User: The site on this flowering-plant glucose-1-phosphate adenylyltransferase mixes hydrophobic side chains with acidic and basic ones and exposed loop backbone. How can a nanobody cover the greasy parts while satisfying the polar groups among them?

Target: MMMGADGYQTDAEIASLLENGKVPIGVGENTKIRKCIIDKNAKIGRNVIIANADGVEEADRPEEGFYIRSGIVVVVKNATIKDGTVI

Starting nanobody: QVQLQESGGGLVQAGGSLRLSCAASGFTVSSDAMGWYRQAPGKEREFVAWIVLDGNLEYADSVKGRFTISRDNAKNTVYLQMNSLKPEDTAVYYCARRVRGGSSGDVYWGQGTQVTVSS

The predicted pose of the binder on its target:
Amino acid sequence: MMMGADGYQTDAEIASLLENGKVPIGVGENTKIRKCIIDKNAKIGRNVIIANADGVEEADRPEEGFYIRSGIVVVVKNATIKDGTVI
Amino acid sequence: QVQLQESGGGLVQAGGSLRLSCAASGFTVSSDAMGWYRQAPGKEREFVAWIVLDGNLEYADSVKGRFTISRDNAKNTVYLQMNSLKPEDTAVYYCARRVRGGSSGDVYWGQGTQVTVSS
């Protein structure tokens, strides 16, 4: 499940972010997401896997931009999940 | 010392099959999430398949139905069975490891094995 963004990014803004090695709002290419809640303005990179890879019911990872409750990954508002991350 | 050693790559005709192996040492493959990535010339490395700790499998859309990830815990080895190969599958294939309980951004790679699919 993915919540909406607070604002819009133009194609020019997206291109600029990518040129500077940054992650735009939304979900990058080839990313797989299972049983996940994605809060507003989350910036999820390319080739990211969100599948509860540790298989845990509960986790708190605020420095990494997410928490897990009842096995569901919640990516917090405005979080950046960099390319290639495996949750 | 932790090592990931890929093998099984080579040249194969389109429509053919190939099985890649990733022999692990220094850890037990059943203890971590394990996967496969690939990188074609001039492209970024992309996700292919993962097997996570609860046994769930994830595949990139481009390979779903053709590739199967598996592991053999007795041999401490992860496999990628590749069927119905296409020229666009040509790439260096990397075994990947994500340590259980470790940082979600820390994915470790082997040296890779070349797969070339001729048309």

Expert: It has to match shape, charge and hydrogen bonding together. Every structure and binding outcome here comes from computed models of the complex, not from measurement. Each mutant is ranked against the incumbent, the best design so far. Numbering is sequential along each chain, with no antibody scheme.

User: True or false: the mutant with D54N and V107I would outperform the starting design.

Expert: False, the two are predicted to tie. In CDR2, binder D54 has no steady contact, and N54 only grazes target A51, N52 and G55. In CDR3, I107 rests on target V86 as valine does. Neither replacement is kept.

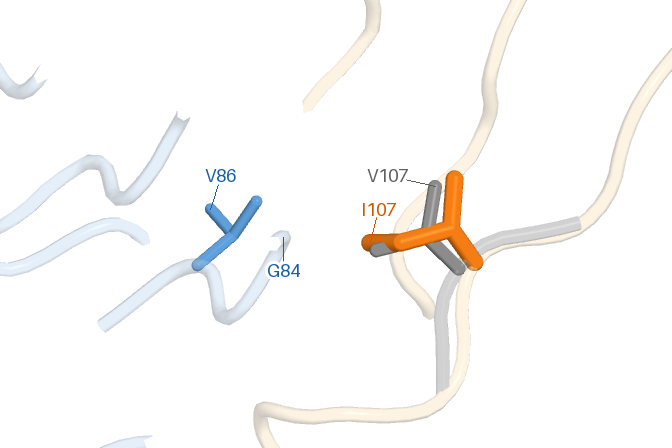
V107I near target G84 and V86, with the old side chain gray, the new one orange and target residues blue. Here and below, any dashes link polar atoms that lie close in one sampled model; some don't hold up in repeat predictions, and the text doesn't count them.

User: Evaluate A33N with S104A: better binder, worse or equivalent?

Expert: Better, as modelled, and this mutant becomes the incumbent. In CDR1, A33 only brushes target A53, whereas N33 packs against it and hydrogen-bonds to target D54. In CDR3, A104 gives up serine's side-chain hydrogen bond to target E64 but keeps the backbone bonds to E64 and V86 and the packing against F66 and I87. Neither replacement can be credited alone.

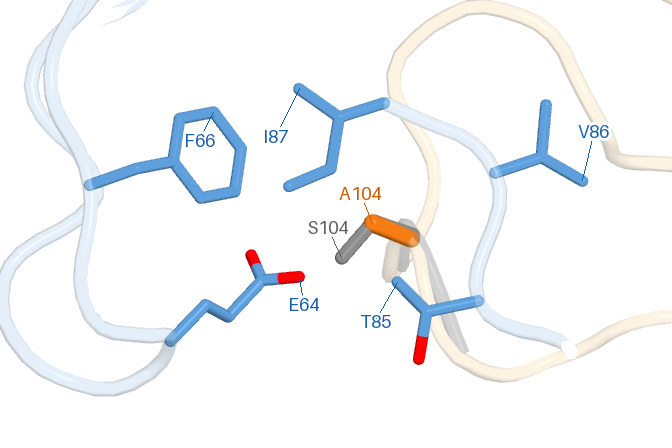
S104A with target E64, F66, V86 and I87.

User: How does binding shift, if at all, with N33L and R98G?

Expert: It is predicted to shift far downward. No reliable pose emerges, so the new contacts are unknown. In the incumbent, N33 hydrogen-bonds to target D54, while CDR3's R98 forms a salt bridge with that aspartate, lies against target V86 and bonds to its backbone. Losing the arginine is a plausible cause, though the two replacements are not separated.

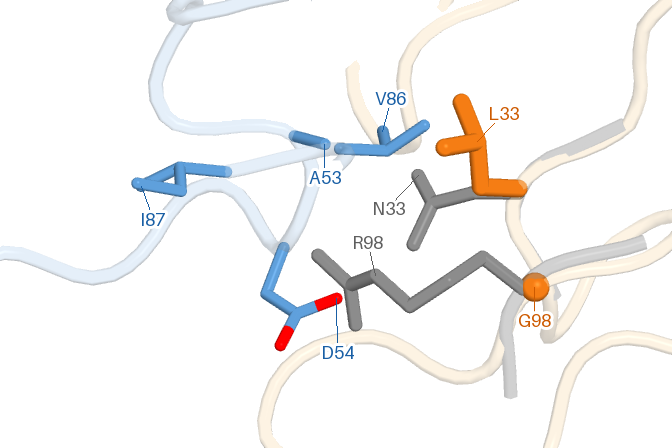
N33L and R98G laid onto the incumbent's pose, near target A53, D54 and V86.

User: Tighter or looser after G101E?

Expert: Looser, by prediction. The backbone of G101 in CDR3 hydrogen-bonds to target D54 and R61. Glutamate keeps the D54 bond and packs against that residue, but loses the R61 bond. Bringing one acid against another probably adds to the cost.

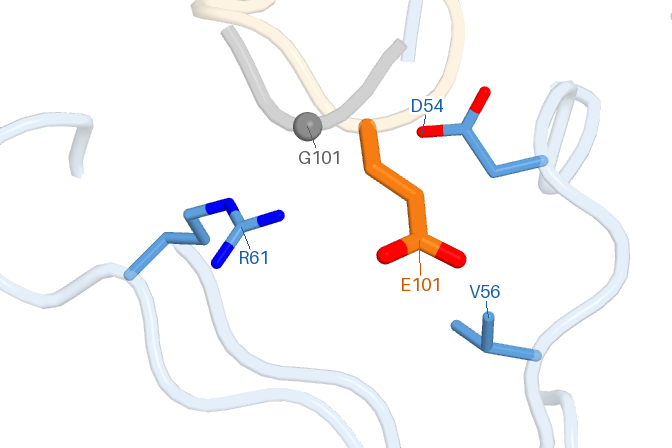
G101E with target D54 and R61.

User: Does R100K with V107P raise, lower or preserve binding?

Expert: It lowers predicted binding. In CDR3, K100 presses against target D54, which arginine only skims. P107 retains valine's faint contact with target G84 but not with V86, and binder A104 loses its packing against target I87. Proline may distort the loop, but either replacement could be responsible.

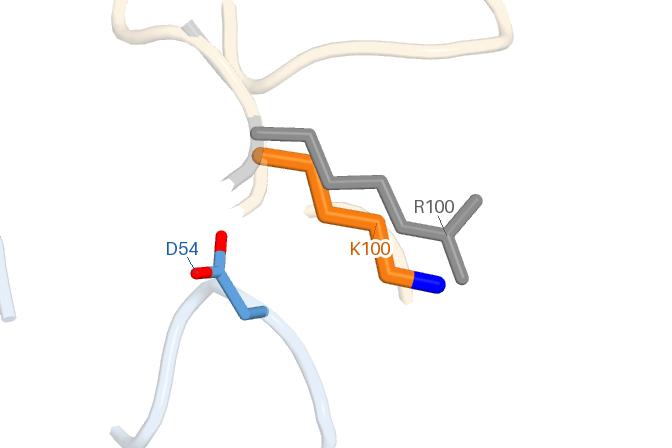
R100K beside target D54.

User: True or false: N33I would outperform the incumbent.

Expert: False, the models give a tie, so N33 stays. Isoleucine keeps the packing against target A53 and drops the hydrogen bond to target D54. That bond therefore seems dispensable, or hydrophobic contact makes up for it.

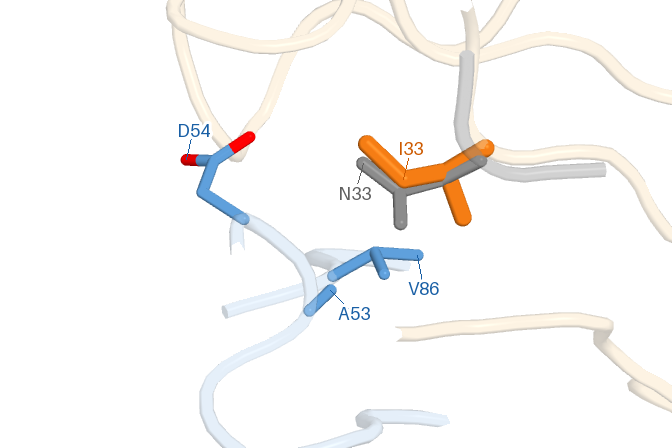
N33I with target A53, D54 and V86.

User: Is the V52F mutant a better binder, worse or equivalent?

Expert: Equivalent in the predictions, and it is not kept. V52 in CDR2 sits against target A53, and phenylalanine reaches I49 and A51 as well. Binder E58 gains packing against target K32 while binder F47 loses it, N33 moves its hydrogen bond from target D54 to the A53 backbone, and binder L53 loses its backbone bond to A53. The gains and losses appear to cancel.

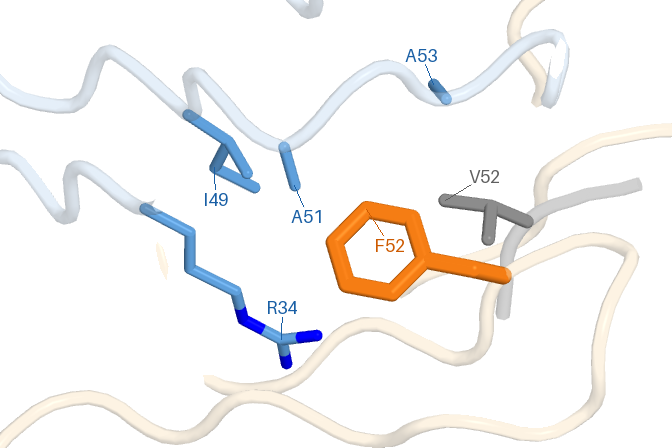
V52F with target I49, A51 and A53.

User: Can you tell me how binding shifts with V52W and A104Y?

Expert: Sharply downward, the models suggest. The mutant finds no dependable pose. V52 normally meets target A53, and A104 nestles against target F66 and I87. Large rings may overcrowd either spot, and this pair cannot show which.

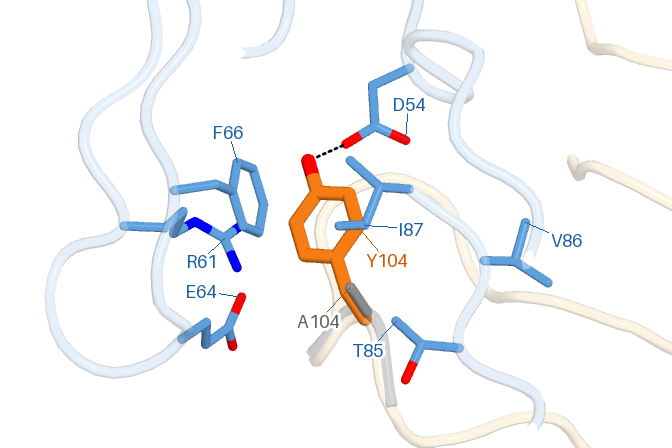
A104Y with target E64, F66, V86 and I87.

User: Tighter or looser with N33D?

Expert: Much looser, by prediction, with no trustworthy pose. Aspartate is about the size of asparagine, but it puts a negative charge where the amide bonds to target D54. Since isoleucine does without that bond at no apparent cost, charge repulsion is the likelier explanation.

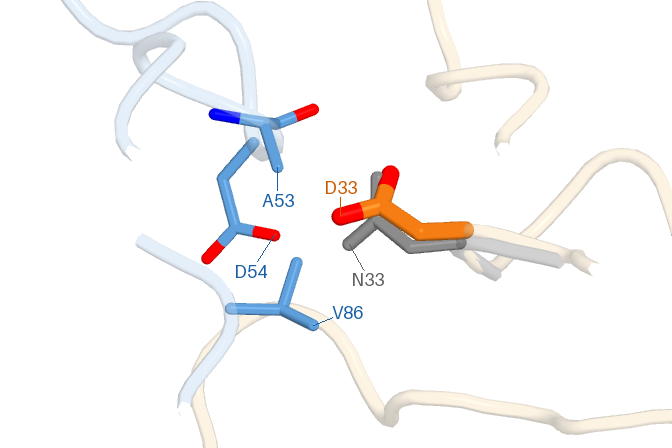
N33D laid onto the incumbent's pose, near target A53, D54 and V86.

User: Indicate whether R98W with R100N raises, lowers or preserves binding.

Expert: It greatly lowers expected binding, and the complex cannot be modelled with confidence. Both positive charges near target D54 are gone. R100 scarcely touches that residue, whereas R98 pairs with it and also holds target V86, so R98 is the stronger suspect, though it is not changed alone.

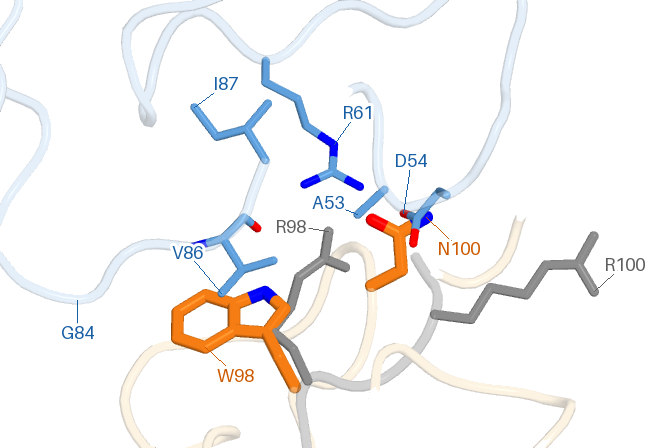
R98W and R100N laid onto the incumbent's pose, near target D54, R61 and V86.

User: True or false: A104L would bind better than the incumbent.

Expert: False, it is predicted to fall far short. No convincing pose remains. Alanine fits against target F66 and I87 while its backbone bonds to E64 and V86. Leucine is also hydrophobic, so its bulk is the probable obstacle.

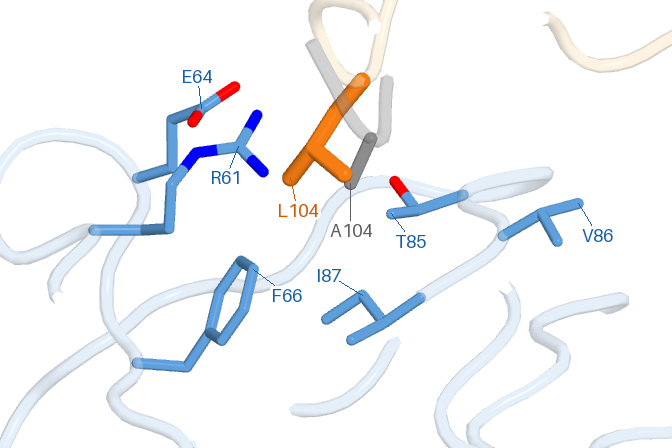
A104L with target E64, F66, V86 and I87.

User: Evaluate A104F: better, worse or equivalent?

Expert: Far worse, as computed, again without a reliable pose. An aromatic ring might seem a natural partner for target F66, but the backbone bonds made by A104 probably hold this position too close to the target to admit one.

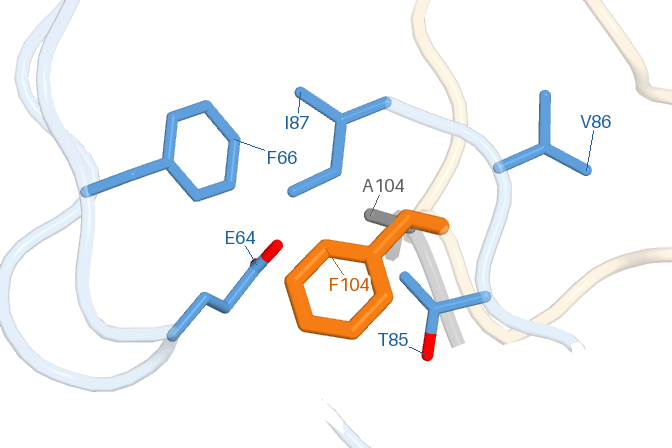
A104F with target E64, F66, V86 and I87.

User: How does binding shift, if at all, with the binder's D54N alone?

Expert: It shifts upward in the predictions, making this the new incumbent. Where aspartate has no stable contact, N54 hydrogen-bonds to the backbone of target A51 and N52, and its own backbone bonds to that of target A53. Framework E44 also gains packing against target R46. An amide can donate hydrogen bonds that a carboxylate cannot, which plausibly suits this loop. The earlier tie, in which N54 only grazes the loop, includes V107I and lacks A33N and S104A, so context seems to matter.

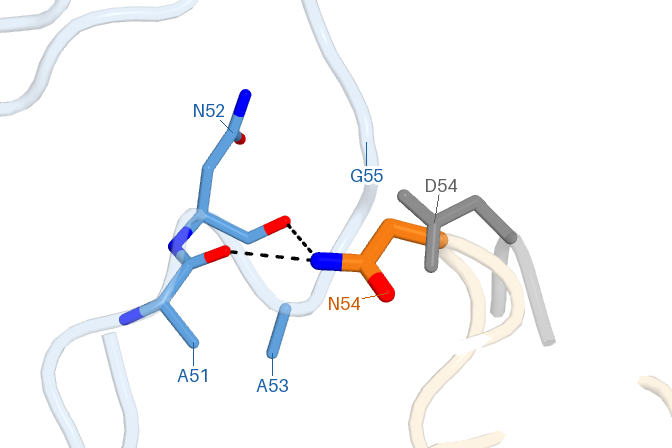
Binder D54N with target A51, N52, A53 and G55.

User: Tighter or looser after L53M?

Expert: Looser, as modelled. In CDR2, methionine keeps leucine's backbone bond to target A53 and its packing against target D54. Elsewhere, binder R100 gains packing against target D54, and binder E44 loses it against R46. These contacts do not clearly explain the drop.

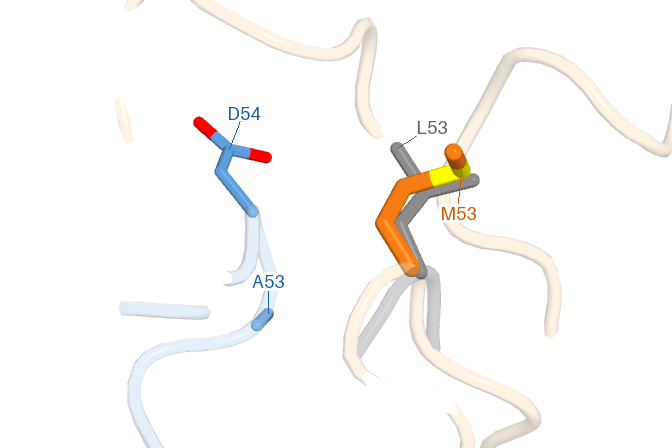
L53M with target A53 and D54.

User: Does A104P raise, lower or preserve binding?

Expert: It lowers computed binding. Proline retains the packing against target F66 and I87 and the backbone bond to V86, but the bond to E64 disappears, as does binder E44's packing against target R46. Proline has no backbone NH to donate, which probably accounts for the missing bond.

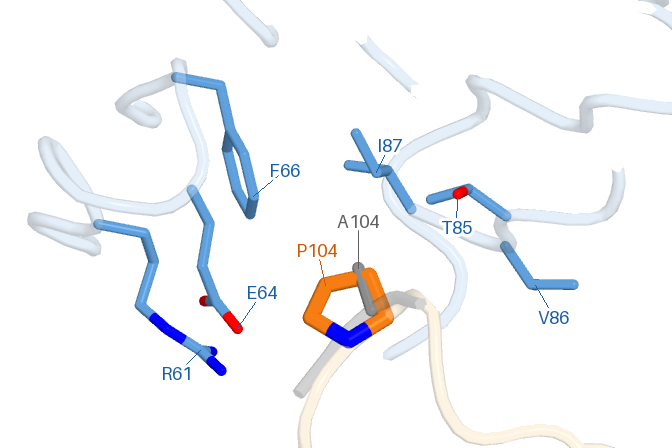
A104P with target E64, F66, V86 and I87.

User: True or false: V52L would outperform the incumbent.

Expert: True, it is predicted to bind better, and it is kept. Leucine rests on target A53 as valine does, and binder N54 now packs there too, although E44's packing against target R46 is lost. A modest extension may settle CDR2 onto this loop without the rearranged hydrogen bonds that accompany phenylalanine.

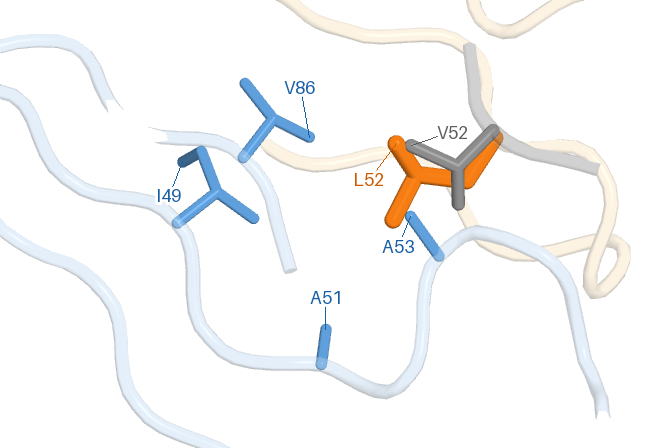
V52L with target I49, A51, A53 and V86.

User: Which design ranks highest overall?

Expert: The one carrying A33N, V52L, D54N and S104A. It is predicted to bind far better than the start, with a confidently modelled interface.

Its sequence: QVQLQESGGGLVQAGGSLRLSCAASGFTVSSDNMGWYRQAPGKEREFVAWILLNGNLEYADSVKGRFTISRDNAKNTVYLQMNSLKPEDTAVYYCARRVRGGSAGDVYWGQGTQVTVSS

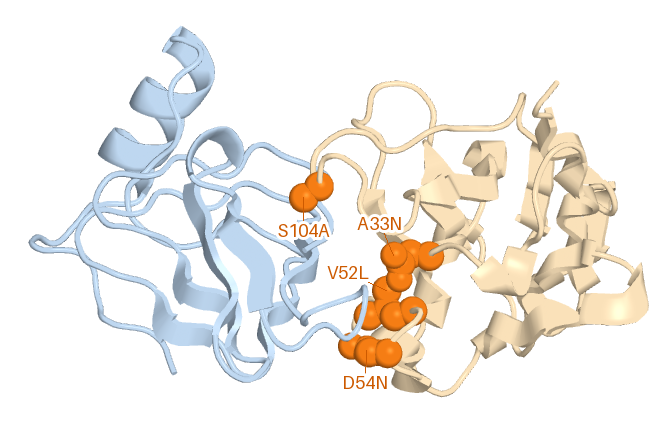
The final complex, with the target pale blue, the binder pale orange and side chains that differ from the start as orange spheres.

User: What does this target want from a binder?

Expert: The predictions favor close contact with the target loop from A51 to D54: leucines at binder positions 52 and 53, a neutral amide at 54, and an uncharged residue such as asparagine or isoleucine at 33. In CDR3 they favor glycine at 101, a small residue with a free backbone NH at 104, and probably arginine at 98 to engage target D54 and V86.

Other modelled contacts carry the interface but are not tested by replacement. The binder's aromatic F47 and W50 cover target I49, and its acidic E44, E58 and D61 pair with target R46, R34 and K32, respectively.

The predictions argue against acids at 33 or 101 near target D54, methionine at 53, and proline or, above all, bulky side chains at 104.